The target is small ribosomal subunit protein bS6, from Actinomycetota.

Target sequence: MRKYETMLIARADLEETQLKALFDDVSALIVREEGFVKSVDVWGLRRLEYPIEHQESGHYAVINFESGVGVVKEMERVMNIRDDVLRIKTFVRDRG

Starting minibinder: SERERERSERIRLFRLMLQFELEGLLEALMKSSDAEEVEKIVEYAEKLFEQFEEALAEEEEQQ

Co-folded model of the target and the binder:
């Protein structure tokens, strides 16, 4: 088990309820694969310095969780298929 | 010590944001075969580093 931080960018045109559903879906996926979600930190709408899929802004969020490495790969695979996620990357959170 | 943790957490989040943006630029670079596009990607990366250095300097002054 390792501590991970996943940062994602969601489409700017999502409404608040759609954003909540997205975050709930990510969290449920992690938990279903036997991970543990510690927090979901929503950073809000931000301008993209380099456009992604012709989008010039997006909703940034960070999900802190603990899991095995297989959960990370599956979660990123599923999330990258979604139309409402522009980008997702997961980082190992070191102790120091 | 709570102030020290809060400052450390803000710096950590700045570094996380930098890593995230650089990973995205690397992906764009890996997909690009156009020298002008590559040059723009490098310029964005340089700008990100400058922004990070400025933010870090501001955090140090507020200590």
């Amino acid at each position: 088990m390792r501590k991970y931080e996943t940062m994602l960018i969601a489409r700017a045109d999502l409404e608040e309820t759609q954003l909540k559903a997205l975050f709930d879906d990510v969290s449920a996926l992690i938990v279903r694969e036997e991970g543990f979600v510690k927090s979901v930190d929503v950073w809000g709408l931000r301008r993209l310095e380099y456009p992604i899929e012709h989008q010039e802004s997006g909703h940034y969020a960070v999900i802190n969780f603990e899991s095995g490495v297989g959960v990370v790969k599956e979660m990123e695979r599923v999330m990258n298929i979604r139309d409402d996620v522009l980008r997702i990357k997961t980082f190992v959170r070191d102790r120091g | 010590s709570e102030r020290e943790r809060e400052r450390s957490e803000r710096i950590r989040l700045f570094r996380l944001m930098l890593q995230f943006e650089l990973e995205g630029l690397l992906e764009a670079l890996m997909k690009s075969s156009d020298a002008e596009e590559v040059e723009k990607i490098v310029e964005y990366a340089e700008k990100l580093f400058e922004q990070f250095e400025e933010a870090l300097a501001e955090e140090e002054e507020q200590q």

Every structure and outcome here comes from computation, not from an experiment.

## Mutant 1: F20Q, E23W

Both mutations sit in binder helix 1. The starting design has no reliable placement on the target, so the contacts of F20 and E23 are unknown. Binding-wise, the variant is predicted to be impaired. It cannot be placed reliably either, leaving no contacts to explain the drop. The start remains the running best.

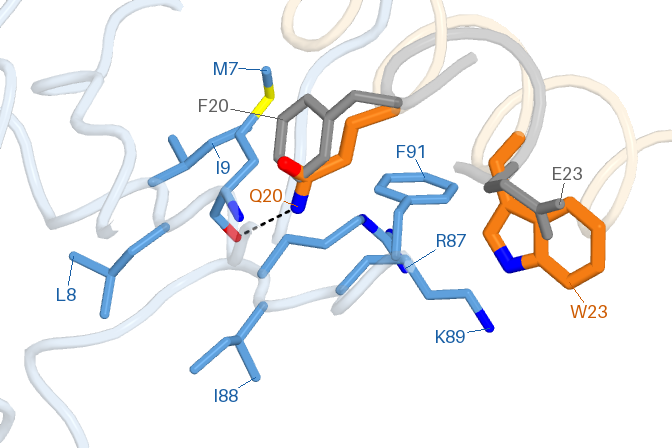
F20Q and E23W, with old side chains in gray, new ones in orange and target residues, including M7, I9, R87 and F91, in blue. Here and below, any dashes link polar atoms that lie close in one sampled model; the text counts only contacts that most of the models share.

## Mutant 2: E9F, E21L

Two helix 1 glutamates, their contacts likewise unknown, become hydrophobic. Should the binder carry E9F and E21L, its affinity is expected to fall. The pose stays uncertain and offers no explanation. Neither mutation is kept.

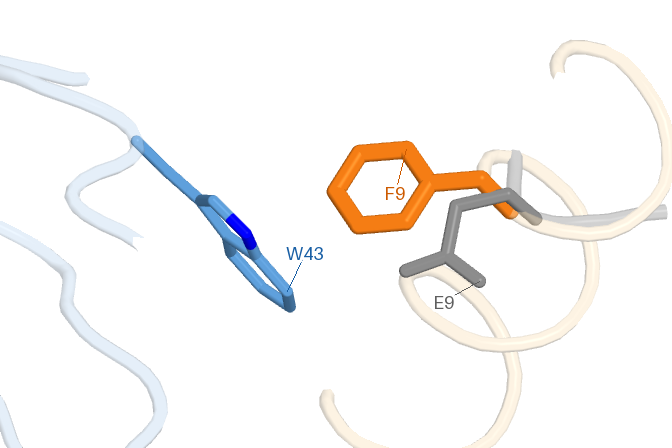
E9F near target W43, with the old binder laid onto the new pose.

## Mutant 3: M17L, E27D, A28R

Still without a pose to read, helix 1 takes a branched side chain at 17, a shorter acid at 27 and a long, basic residue at 28. Checked in silico, the trio looks like a binder upgrade.

A credible pose emerges. L17 rests against target M7, W43 and Y60, R28 lies against target loop residue Y50, and D27 has no stable partner. Leucine plausibly suits that hydrophobic patch on the strands, though no mutation can be credited alone. All three carry forward.

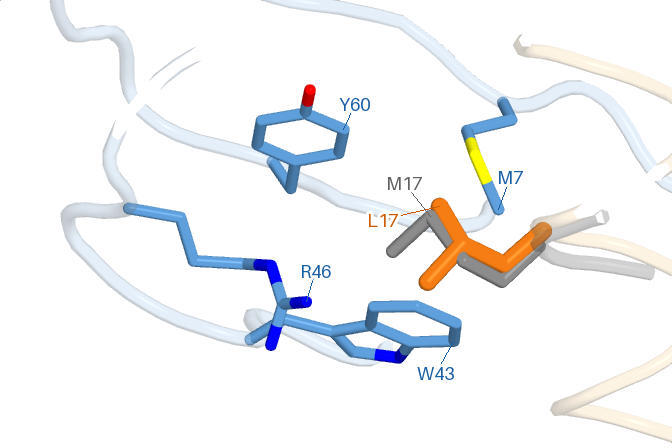
M17L with target M7, W43, R46 and Y60.

## Mutant 4: F20N, E23K

In the running best, F20 nestles among target M7, I9, Y60, R87, K89 and F91, with a backbone hydrogen bond to R87. Binder E23 leans on F91. Against the target, the variant is predicted to perform far worse than the running best. It has no dependable pose and is dropped. A small polar amide probably cannot replace the ring's packing, and lysine near target R87 and K89 may add repulsion.

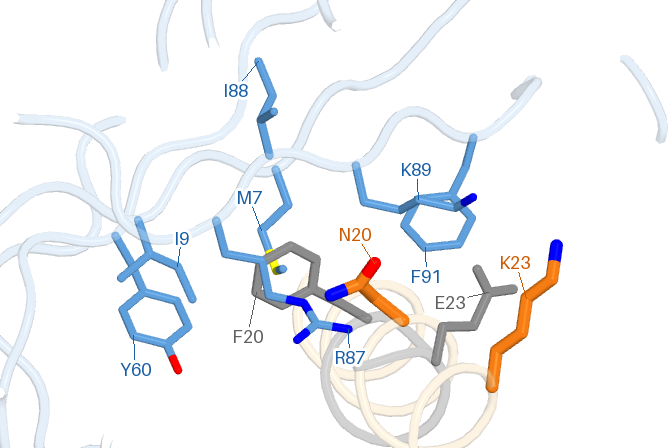
F20N and E23K with target M7, I9, Y60, R87, K89 and F91.

## Mutant 5: R12Q, Y44F

R12 in helix 1 forms a salt bridge with target E5 and lies against target R93 despite their like charges. Y44 in helix 2 touches target Y50. The mutations remove a charge and a hydroxyl, respectively. Modelled binding is severely impaired, and the pair is discarded. The placement becomes uncertain. Losing the salt bridge is a plausible cause, but the hydroxyl's role cannot be separated from it.

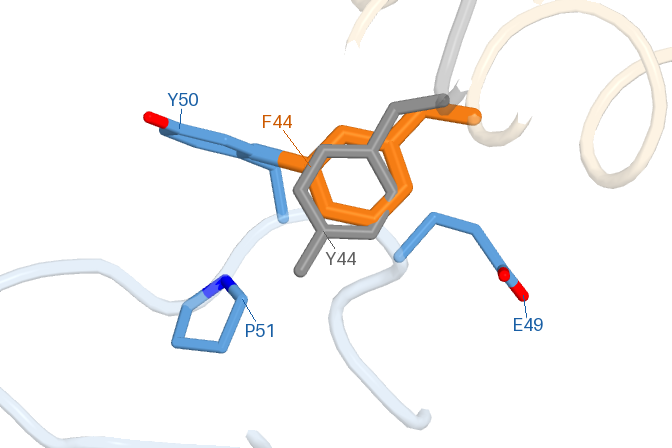
Y44F beside target E49, Y50 and P51.

## Mutant 6: Q19P, F20L

Q19 touches target F91, while its helix 1 neighbour F20 covers the patch around target M7 and I9. With these mutations, the binder's predicted affinity falls sharply. No trustworthy pose remains, and the running best stands. Proline lacks the amide hydrogen a helix relies on and may distort helix 1, while leucine may fill the patch less fully than phenylalanine.

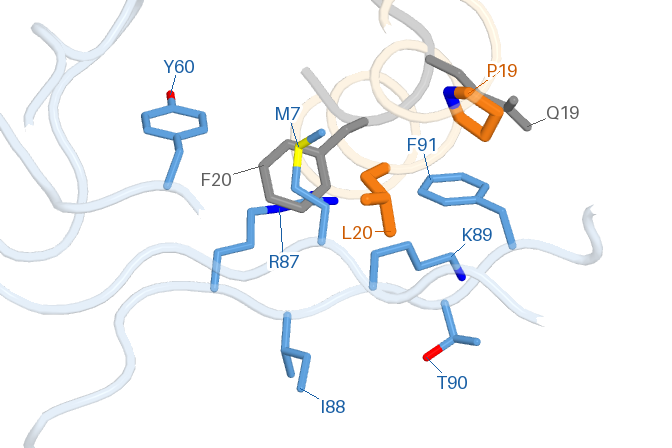
F20L and Q19P laid onto the earlier design's pose, near target M7, Y60, R87 and F91.

## Mutant 7: E23S, D34S

Two acids become serines: E23, which rests on target F91, and D34, a binder loop residue with no lasting target contact. On computation, this looks like an upgrade.

S23 makes backbone and side-chain hydrogen bonds with target R87 and touches K89. Binder E21 also gains a backbone hydrogen bond with target Y50. The small hydroxyl side chain may let helix 1 settle against the strands, although D34S could contribute indirectly. Both mutations join the running best.

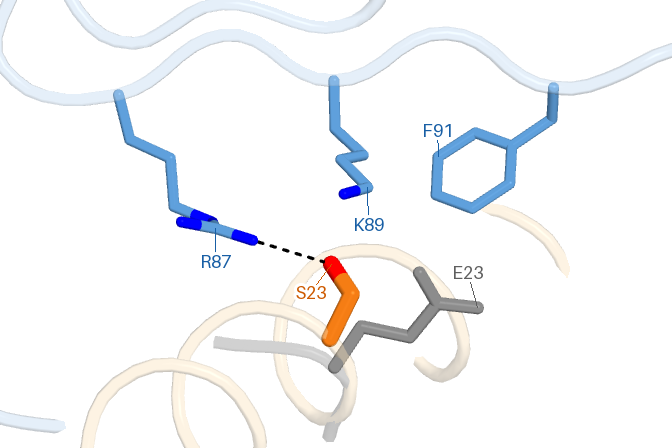
E23S with target R87, K89 and F91.

## Mutant 8: F20Y, Y44M

F20, now contacting target L8 and I88 as well as its earlier partners, gains a hydroxyl. Y44, lying against target Y50 and P51, loses its ring. The variant is computed to perform far worse than the running best and is set aside. Its pose is unresolved. Burying a hydroxyl at 20 may be costly, and flexible methionine may cover the target loop poorly.

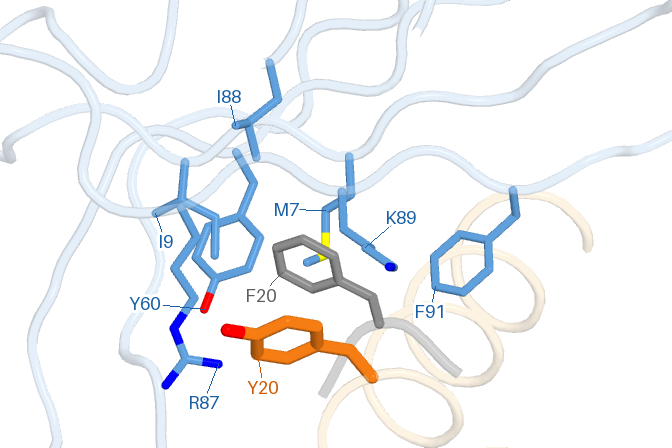
F20Y among target M7, I9, Y60, R87 and F91.

## Mutant 9: F20V, L25F

F20, on the target strands, shrinks to valine. L25, which touches target Y50 and shares a backbone hydrogen bond with it, grows to phenylalanine. Binding-wise, the prediction is a greatly impaired variant, so neither is kept. The binder again lacks a clear placement. Valine is probably too short to span the patch, and a ring further along helix 1 apparently does not compensate.

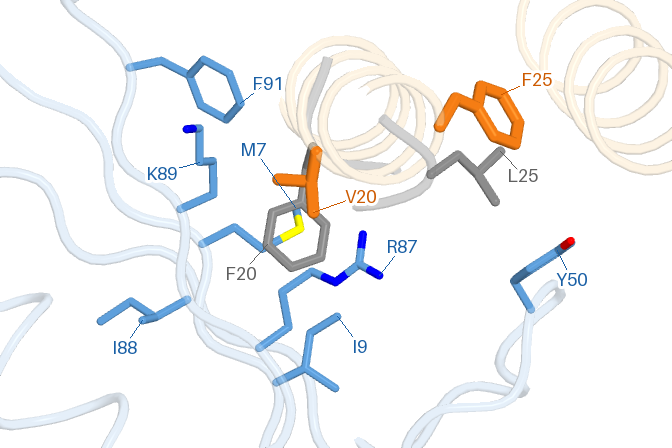
F20V and L25F with target M7, I9, Y50, R87 and F91.

## Mutant 10: L48I, Q51K

Both helix 2 positions face target E49: L48 rests against it and Q51 only grazes it. Should the binder carry L48I and Q51K, its affinity is predicted to rise.

I48 reaches target Y50 as well as E49, and K51 lies along E49 and forms a salt bridge with it. This charge pairing is a likely contributor, even though binder E21 now sits near the same acid. The two mutations carry forward together.

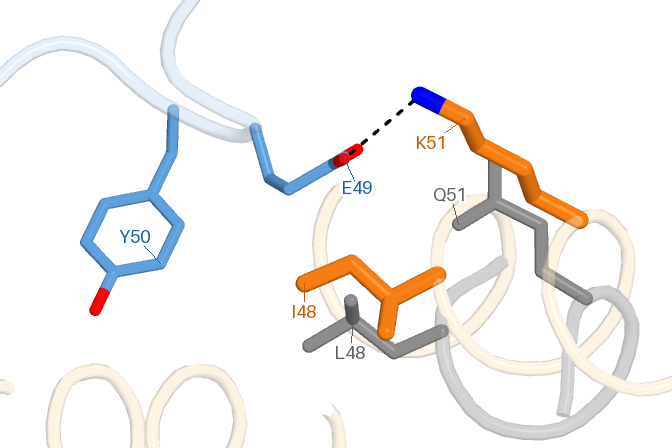
L48I and Q51K beside target E49 and Y50.

## Mutant 11: Q19M, I48S, E60R

Q19 contacts target F91, I48 contacts target E49 and Y50, and binder E60, late in helix 2, has no consistent partner. Checked in silico, the set looks like a downgrade and is dropped. M19 still meets F91 and R60 stays unengaged, but S48 loses Y50 and hardly reaches E49. Lost packing at 48 is the most visible candidate for the decline.

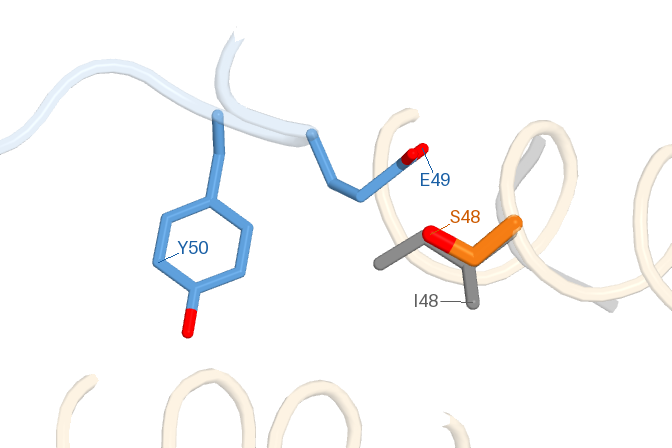
I48S beside target E49 and Y50.

## Mutant 12: Y44W, E61A

In helix 2, Y44 sits against target Y50 and P51, while E61 makes no persistent target contact. Against the target, the variant performs better than the running best in prediction, and replaces it.

W44 keeps both partners, and A61 remains off the interface. The broader indole may cover the loop more fully. The contacts alone do not explain the gain, however, since binder E21 loses its backbone hydrogen bond with Y50 and I48 no longer touches that ring.

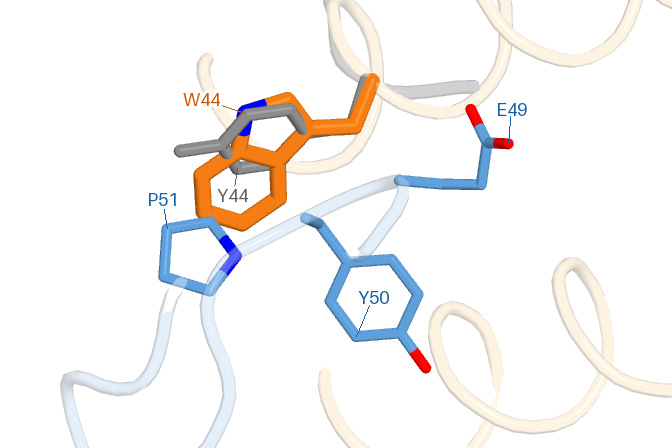
Y44W with target E49, Y50 and P51.

## Mutant 13: E21V, W44H

E21 hydrogen-bonds to target Y60 and lies against the like-charged E49. W44 covers target Y50 and P51. Predicted binding is heavily impaired, and the running best is unchanged.

V21 touches E49 and Y50 but cannot keep the bond to Y60, while H44 retains only Y50. Binder L16 picks up target E5, but I48 and K51 both stop packing against E49. The lost hydrogen bond and a looser helix 2 probably outweigh any relief of charge repulsion.

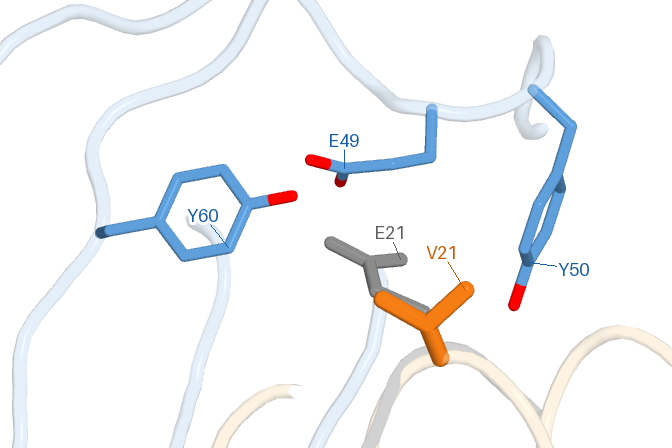
E21V with target E49, Y50 and Y60.

## Mutant 14: F14A

F14 is a bulky helix 1 residue with no sustained target contact. Should the binder carry alanine here, its affinity is expected to rise. A14 does not engage the target either, but neighbouring L13 now meets target W43. The benefit seems indirect: alanine favors helices, and removing the ring may let this one sit better. F14A is kept.

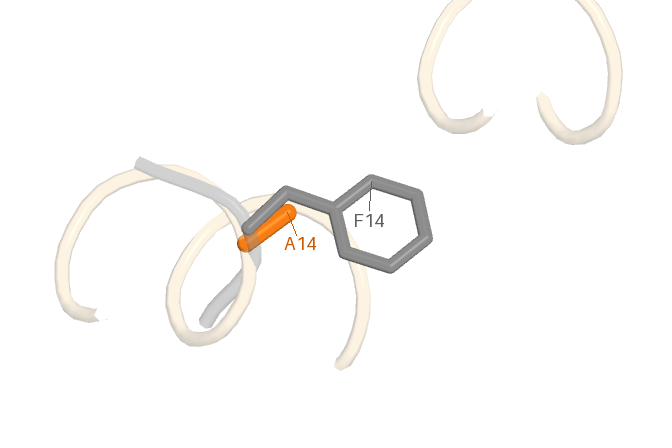
F14A, with no target residue close enough to be drawn.

## Mutant 15: F20M, E21W, R28L

Along helix 1, F20 fills its patch on the strands, E21 contacts target E49 and Y60, and R28 hydrogen-bonds to the backbone of target P51. In silico, this looks like a major downgrade, and none is retained.

M20 keeps target M7, I9, R87 and F91 but loses Y60 and K89. W21 spreads over target I9, L48, E49, Y50, I52 and Y60, and binder L28 and I48 touch Y50. Backbone hydrogen bonds appear from M20 to R87 and from W21 and L25 to Y50. These additions apparently cannot replace the phenyl ring and the bonds to Y60 and P51.

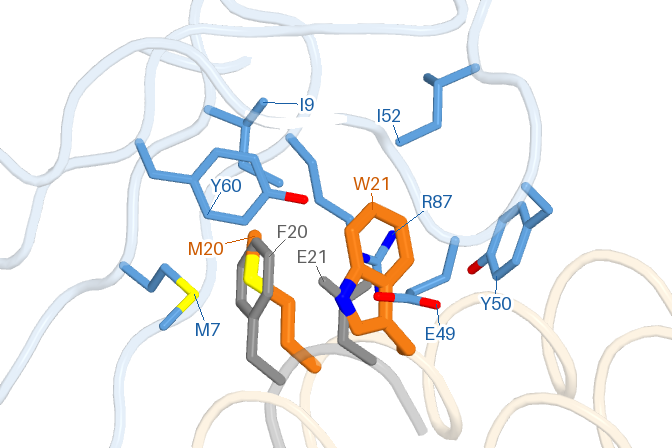
F20M and E21W with target M7, I9, E49, Y50, I52, Y60 and R87.

## Mutant 16: G24E

G24 in helix 1 only brushes target Y50 and R87. The G24E variant is predicted to perform worse than the running best and is not kept.

E24 presses against both residues and forms a salt bridge with R87. Binder E21 shifts from target E49 to Y50, gaining a hydrogen bond there, and I48 also touches Y50. These favorable-looking contacts do not explain the decline. Possibly a long side chain crowds a spot where the helix needs to lie close.

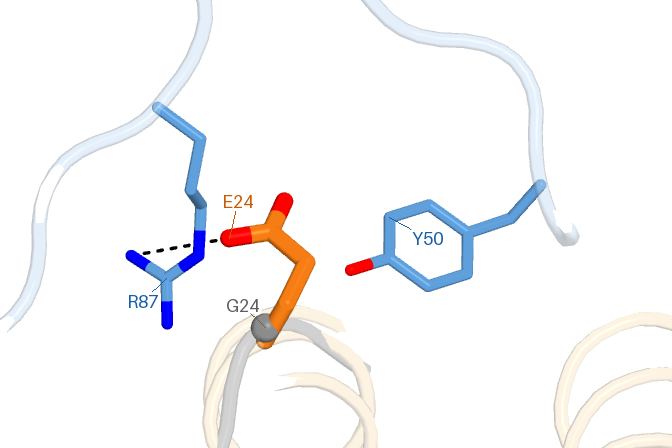
G24E with target Y50 and R87.

## Final design

The overall best is mutant 14, carrying F14A, M17L, E23S, E27D, A28R, D34S, Y44W, L48I, Q51K and E61A. It is predicted to bind far better than the start, with a confidently modelled interface.

Final sequence: SERERERSERIRLARLLLQFELSGLLDRLMKSSSAEEVEKIVEWAEKIFEKFEEALAEEEAQQ

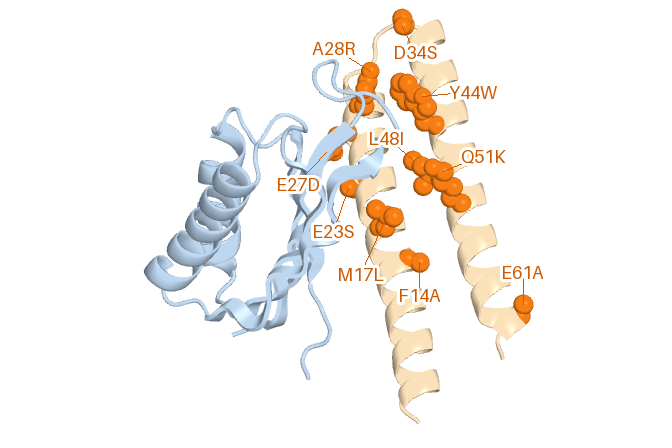
The final complex, with the target pale blue, the binder pale orange and side chains that differ from the start as orange spheres.

## What the predictions favor

On the target's strands, the predictions favor a hydrophobic helix face. Binder F20 spans target M7, I9, Y60, R87, K89 and F91, while L13, L16 and L17 together cover M7, W43, Y60, V62 and F91. Polar residues border this core: R12 pairs with target E5, E21 hydrogen-bonds to Y60, and small S23 and acidic D27 both engage R87.

At the target's E49–P51 loop, they favor a large aromatic at binder 44, aliphatic side chains at 25 and 48, lysine at 51 opposite E49, and arginine at 28 reaching the P51 backbone. Away from the interface, alanine is preferred to phenylalanine at 14.

Replacing F20 looks riskiest: every mutant that does so fares worse, although each carries other mutations. The same caveat applies to hydrophobic replacements for E21, serine at 48 and proline within helix 1. Glutamate at 24 is disfavored on its own, so glycine is the safer choice there, even when a larger residue offers a new salt bridge.